# A nanobody against a PepSY domain

An isoleucine sits between two glutamates on a strand of the target, a PepSY domain-containing protein from Terriglobia. It offers a binder a hydrophobic foothold in an acidic stretch, with a helix nearby. The binder here is a nanobody of 124 residues. All structures and binding effects described below are computed predictions, not measurements.

Target sequence: MIDVKQAVQIAKAKAIEILEKNSSTLEEIEREMYKGRDVWFITLSVPRDVEELPVMARLSADPLQYKRFLIDAETGELAAIQLRETASR

Starting nanobody: QVQLQESGGGLVQAGGSLRLSCAASGRTSSLLIMGWFRQAPGKEREFVAAVILSLDITYYADSVKGRFTISRDNAKNTVFLQMNSLKPEDTAVYYCAGNERVRGVGEASSYAYWGKGTQVTVSS

Folding the sequences together gives this model.
Amino acid sequence: MIDVKQAVQIAKAKAIEILEKNSSTLEEIEREMYKGRDVWFITLSVPRDVEELPVMARLSADPLQYKRFLIDAETGELAAIQLRETASR
Amino acid sequence: QVQLQESGGGLVQAGGSLRLSCAASGRTSSLLIMGWFRQAPGKEREFVAAVILSLDITYYADSVKGRFTISRDNAKNTVFLQMNSLKPEDTAVYYCAGNERVRGVGEASSYAYWGKGTQVTVSS
Repeated sequence: MIDVKQAVQIAKAKAIEILEKNSSTLEEIEREMYKGRDVWFITLSVPRDVEELPVMARLSADPLQYKRFLIDAETGELAAIQLRETASR
Repeated sequence: QVQLQESGGGLVQAGGSLRLSCAASGRTSSLLIMGWFRQAPGKEREFVAAVILSLDITYYADSVKGRFTISRDNAKNTVFLQMNSLKPEDTAVYYCAGNERVRGVGEASSYAYWGKGTQVTVSS
């Protein structure tokens, strides 16, 4: 069993390890049954890699992207990372 | 269910301070976030401050940053709003809010539980 503090720590660690994002901000926390598992849904905002975009796209690009980490609440296993497009809530 | 009860409101002169309290009771183990909203006459309810209870991560509206501090009592399900350097513009009914999810921290629609409110009046 892992609590919300451990789930957030795992999500931030996975943002560094897998996404190479050293800076992230906690945006959402939910806990739900997902595919028969008790899962923490942790949404982090991370910087977007805007230097990879054409100049005109950079002018309109959101400086943040939102990643949702699905963390098994019993084991702490990272089950998935999802793009979270509905940052407005 | 969760019940929220505010206290500590009152009348204070500009430049003064007040401390609001919000006590949560009932099924409180599922609460993840508590916070404060305020509503002045003729205005929409606006976000003031919130804290993620188990993480002590805090959020503030720009209009109160540096003047207000949200905190909680670890021994009780109680959240405080310390309001310093009060201005007449801070006059409002202050509402305690809570939720079992953290989502849209500054949005009133993201909070399921609400207190009845406590009046804060700042005279010039």

Numbering runs sequentially along each chain, without an antibody scheme. At the start, the binder's L32 (CDR1), I52 (CDR2) and V102 (CDR3) gather around that isoleucine, target I29. Every mutation is in the binder, and each mutant is built on and compared with the baseline, the best design so far.

## CDR3 and the acidic strand

The first mutant changes R to Y at position 101, where the arginine lies against target E30 and forms a salt bridge with target E32. It is predicted to bind more weakly. The model cannot place it reliably, perhaps because a neutral ring suits these glutamates less well than a long, positive side chain.

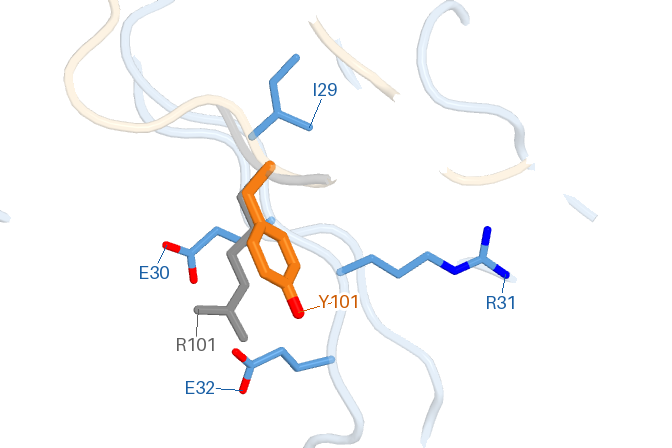
R to Y at position 101 near target I29, E30, R31 and E32, with the old side chain gray, the new one orange and the target blue. Each close-up shows one of several predicted models, with close polar atoms joined by dashes; the discussion ignores those that don't recur across predictions.

The same R to Y at position 101 now comes with S to M at position 54 and G to T at position 104. S54 grazes target V4, and G104 grazes target R89. The set is expected to hurt. Its placement is again uncertain, and losing R101 could be explanation enough.

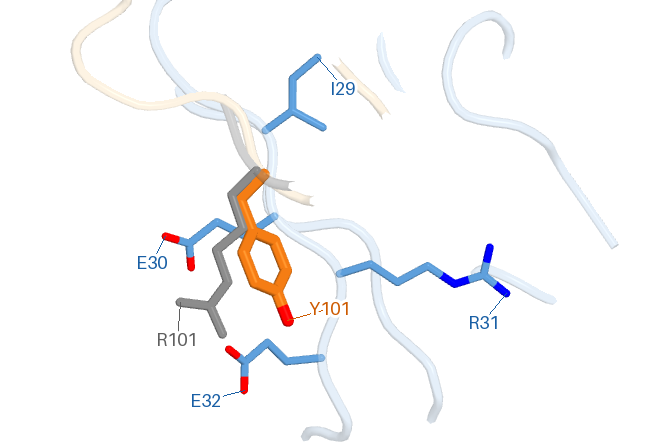
R to Y at position 101, with target I29, E30, R31 and E32.

Next come Y to E at position 59, R to K at position 103 and G to P at position 104. Y59 hydrogen-bonds to the backbone of target L26. R103 forms a salt bridge with target E30 and touches target R89, but lies near the like charges of target R68 and R84. Predicted binding is about unchanged, so the baseline stays. E59 has no lasting contact, K103 brushes target E27 and E28, and P104 brushes E28. The lost bonds may matter little, or leaving the target's arginines may offset them.

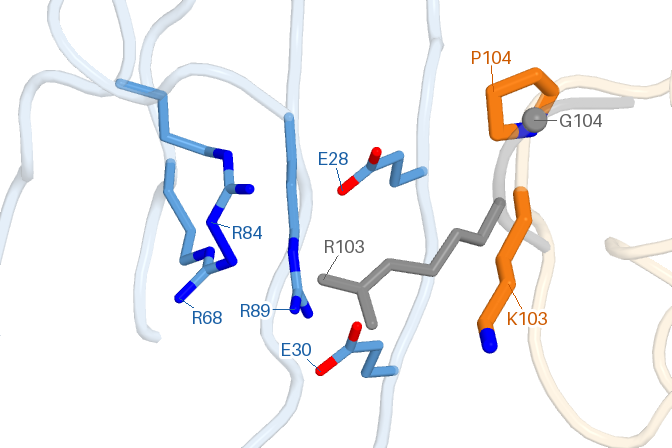
R to K at position 103 and G to P at position 104, with target E28, E30, R68, R84 and R89.

## The loops behind the contact surface

This mutant changes S to G at position 30, I to L at position 33 and N to D at position 99, none of which holds a contact with the target. The modelled interaction gets stronger, and all three enter the baseline. The new residues make no lasting contact either, while binder R103 loses its salt bridge to target E30 and now rests on target E28. The contacts do not explain the gain. A change in loop shape is possible, but no single mutation can be credited.

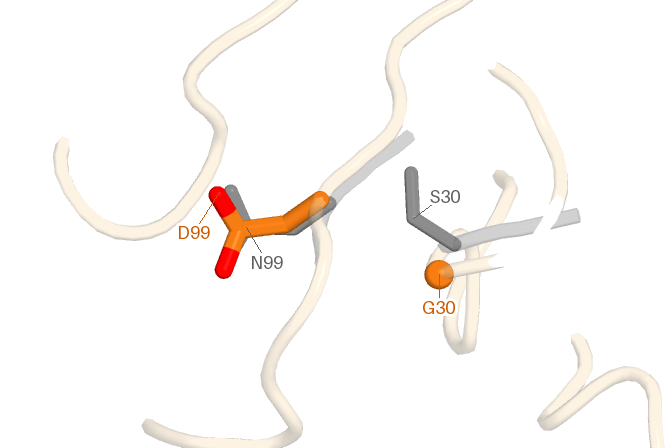
S to G at position 30 and N to D at position 99, with no target residue close enough to draw.

## The helix and the strand around target I29

L to R at position 55 is paired with R to K at position 103. The leucine leans on target K5 in the helix, and the arginine on target E28. This mutant is much less likely to bind, by the model, and finds no dependable position. Since K103 was tolerated in another combination, suspicion falls on R55, which would bring positive charge up to the target's lysine.

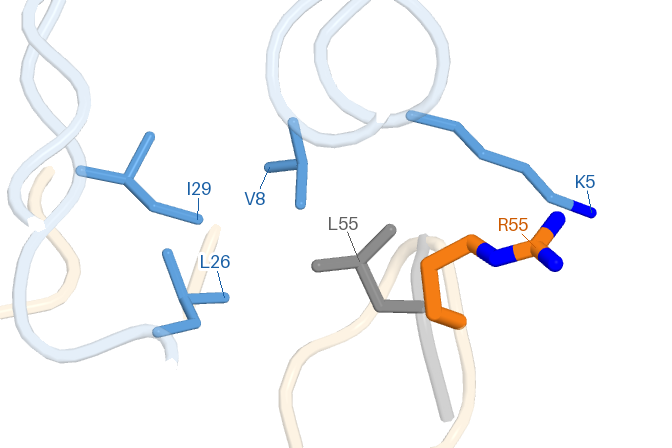
L to R at position 55, laid onto the earlier design's pose, with target K5, V8, L26 and I29.

Another mutant combines S to D at position 54, V to W at position 102 and G to S at position 104. S54 and G104 only skim target V4 and R89, whereas V102 sits against target I29 and shares a backbone hydrogen bond with it. The mutant is expected to be a far weaker binder. No reliable complex emerges. Disturbing the strand pairing is a plausible cause, though the three effects cannot be separated.

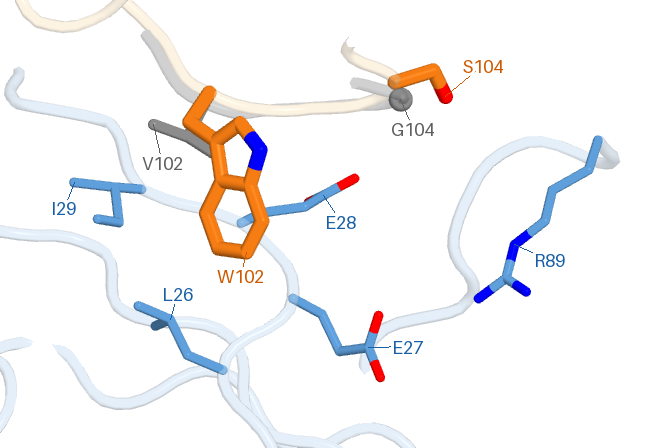
V to W at position 102 and G to S at position 104, with target L26, E27, E28, I29 and R89.

V to I at position 102, alone, adds one methylene group to the residue paired with target I29. It is expected to hurt badly. The model no longer settles on a placement, which suggests sensitivity to side-chain shape here but leaves no contacts to show why.

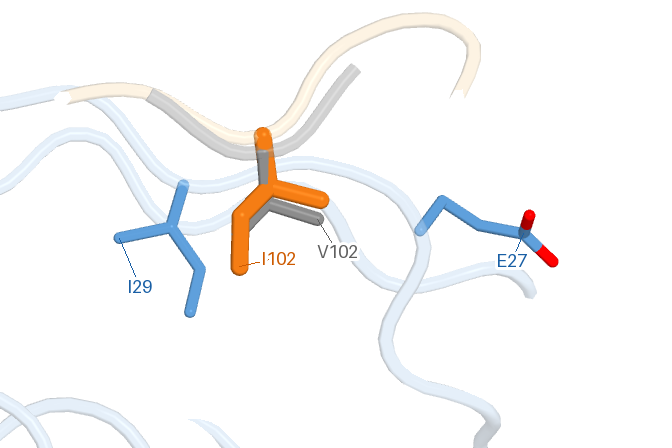
V to I at position 102, with target E27 and I29.

S to Q at position 54 and G to N at position 104 replace the small residues that skim target V4 and R89. The mutant is predicted to bind more tightly and becomes the baseline. Q54 now rests fully against target V4, while N104 has no consistent partner. Glutamine's longer reach to the helix may supply the gain, although it is not tested alone.

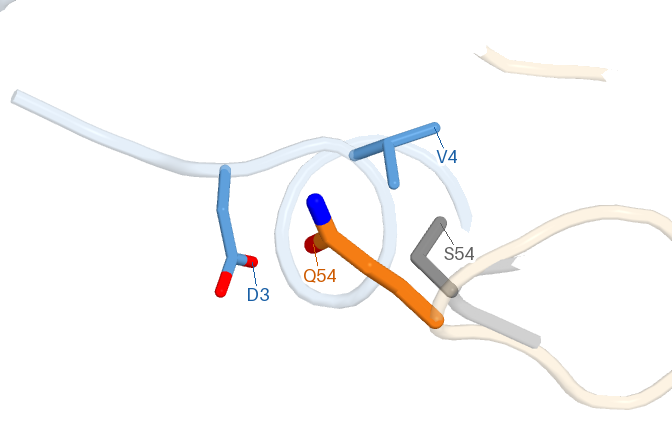
S to Q at position 54, with target D3 and V4.

V to Y at position 102 puts a ring in place of the valine beside target I29. The modelled interaction stays about as strong, and the baseline keeps valine. Y102 preserves the backbone bond to I29, spreads along target L26 through I29 and hydrogen-bonds to the backbone of L26. The extra contacts bring no net benefit, but they suggest that size alone is not isoleucine's problem.

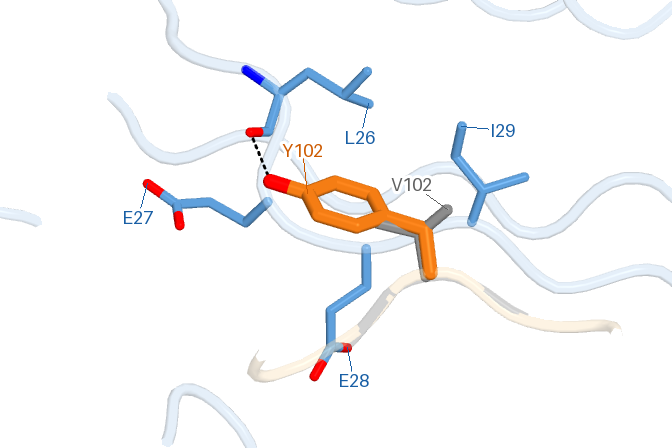
V to Y at position 102, with target L26, E27, E28 and I29.

L to Y at position 32 comes with R to N at position 101. In this baseline L32 nestles among target V4, I29 and W40, and R101 lies along target E30. Predicted binding becomes much weaker. The placement is unreliable: tyrosine may crowd the hydrophobic cluster, and asparagine lacks arginine's reach and charge.

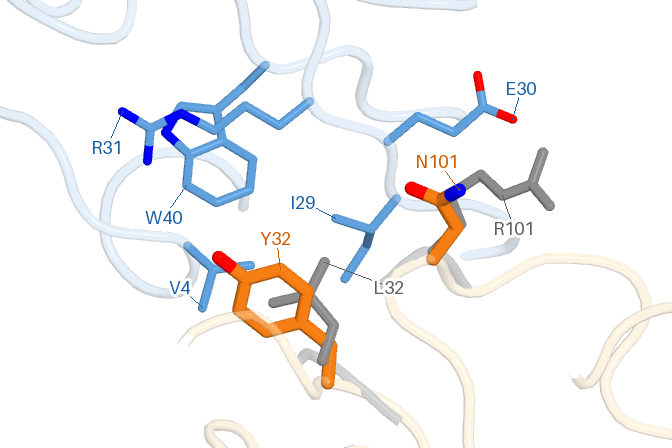
L to Y at position 32 and R to N at position 101, with target V4, I29, E30, R31 and W40.

## The charges on CDR3

Here the mutations are R to K at position 101, R to E at position 103 and N to R at position 104. The arginines touch target E30 and E28 respectively, and N104 has no regular contact. The modelled interaction gets far weaker. K101 still meets E30 and R104 reaches target S88, but E103 sits close to target E28. Repulsion between those glutamates is a likely contributor.

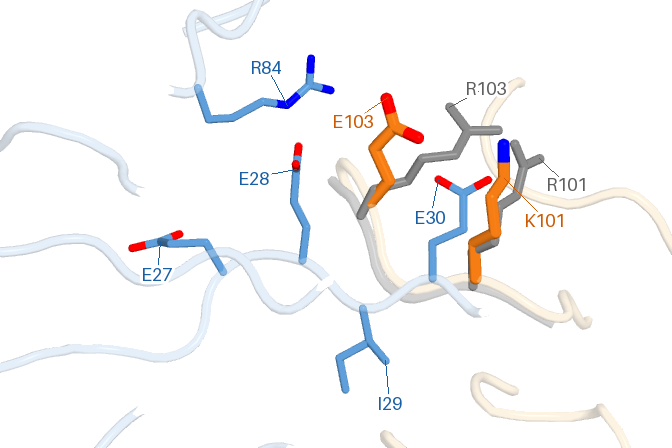
R to K at position 101 and R to E at position 103, with target E27, E28, I29, E30 and R84.

## CDR2 and its neighbouring loops

L to P at position 53 replaces a leucine that only brushes target V4. It is expected to help, and the proline is carried forward. P53 has no persistent target contact, so the benefit is probably indirect. Proline restricts the backbone and may hold CDR2 in a suitable shape.

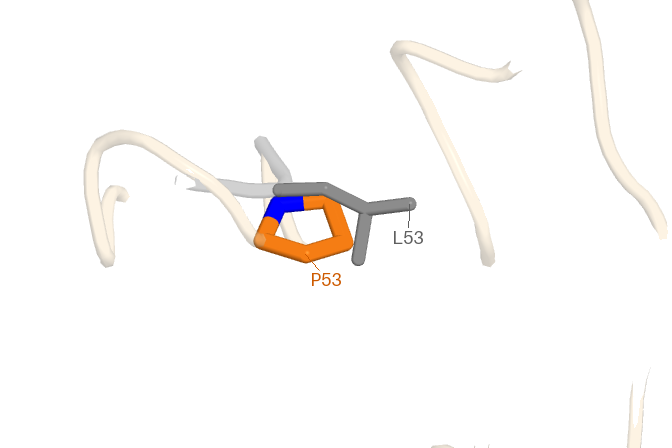
L to P at position 53, with no target residue near enough to draw.

The next mutant has L to I at position 32, I to V at position 52 and N to T at position 104. L32 contacts target V4, I29 and W40, I52 lightly touches target L26 and I29, and N104 now grazes target S88. It is expected to be a weaker binder. I32 keeps I29 and W40 but loses V4, and V52 and T104 make no lasting contact. Binder V102 also takes over from R103 against target E28. Thinner hydrophobic coverage may account for the decline.

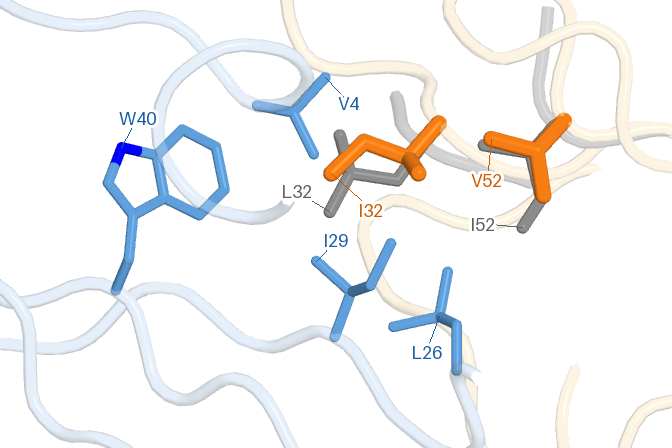
L to I at position 32 and I to V at position 52, with target V4, L26, I29 and W40.

R to A at position 103 and N to P at position 104 remove the side chains that rest on target E28 and graze target S88. The pair is expected to hurt greatly. A103 just reaches target E27 and E28, and P104 skims E28. Binder V102 gains contact with E28, while L32 loses target W40. Because P104 was tolerated alongside K103, the missing positive side chain is the likelier cause.

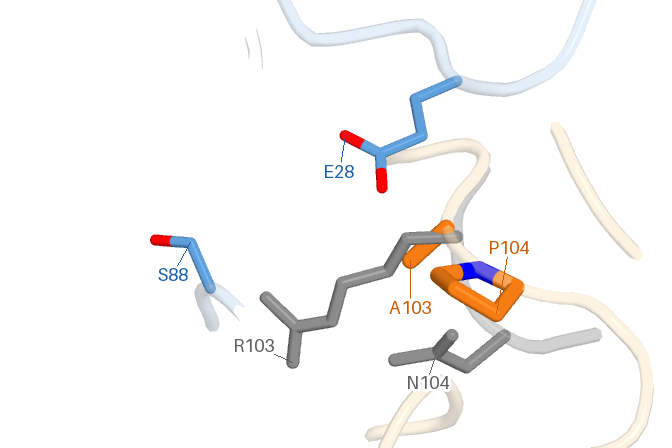
R to A at position 103 and N to P at position 104, with target E28 and S88.

I to Y at position 52 and V to A at position 102 alter a light contact with target L26 and I29 and the close pairing with I29. By the model, this mutant is far less likely to bind. Its position is unresolved. Alanine may cover I29 too little, tyrosine may crowd it, or both.

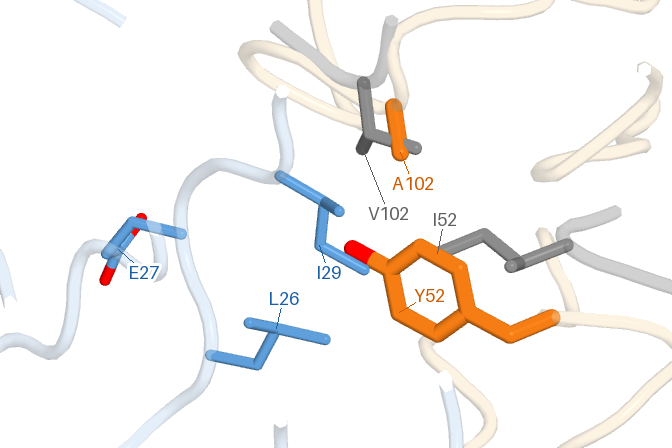
V to A at position 102 and I to Y at position 52, with target L26, E27 and I29.

I to V at position 52 returns, with R to T at position 101, shortening the residues beside target L26 and I29 and against target E30. The mutant is predicted to bind much more weakly. V52 falls out of contact, and T101 still touches E30 but carries no charge. Either loss could contribute.

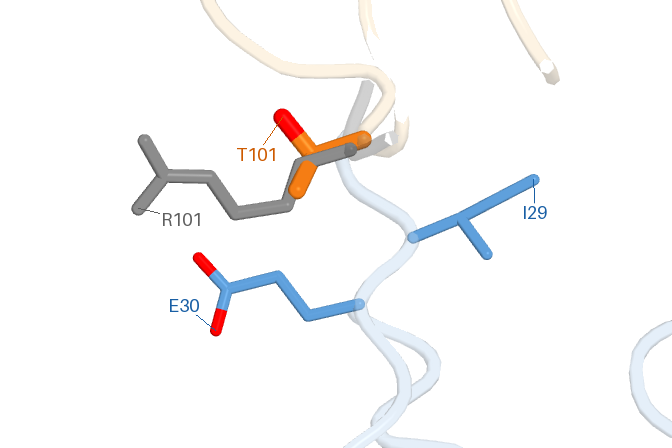
R to T at position 101, with target I29 and E30.

## What the target wants

The best design is the baseline that gained P53, and it is predicted to bind far more tightly than the start, with a confidently modelled interface. It carries G30, L33, P53, Q54, D99 and N104.

Best design: QVQLQESGGGLVQAGGSLRLSCAASGRTSGLLLMGWFRQAPGKEREFVAAVIPQLDITYYADSVKGRFTISRDNAKNTVFLQMNSLKPEDTAVYYCAGDERVRNVGEASSYAYWGKGTQVTVSS

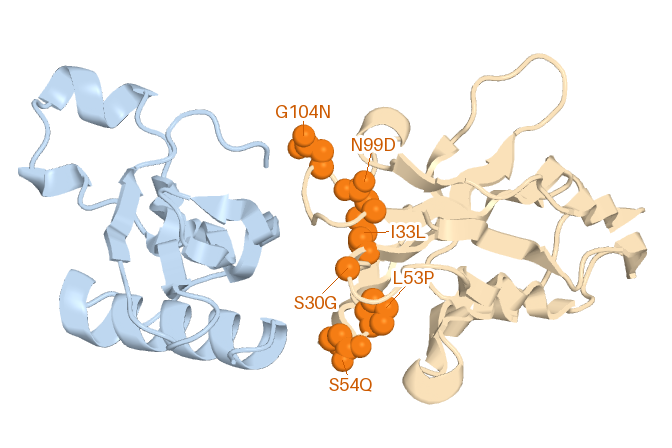
The whole final complex, with the target pale blue, the binder pale orange and side chains that differ from the start as orange spheres.

The predictions favor a binder that pairs its backbone with target I29 and surrounds that side chain with hydrophobic groups. Valine at binder position 102 does this, with tyrosine about equal, while leucine at position 32 links target I29, V4 and W40. On the target's helix, the favored arrangement has binder Q54 against V4 and L55 against V4 and K5. Proline just before them at position 53 is expected to help without a contact of its own.

Along the acidic strand, the predictions favor long, positive side chains, with binder R101 at target E30 and R103 at target E28. They argue against isoleucine at position 102 and tyrosine at position 101. Less firmly, since these come in combinations, they disfavor positive charge facing target K5, an acidic or tiny residue at position 103, and replacing the binder's L32 or I52.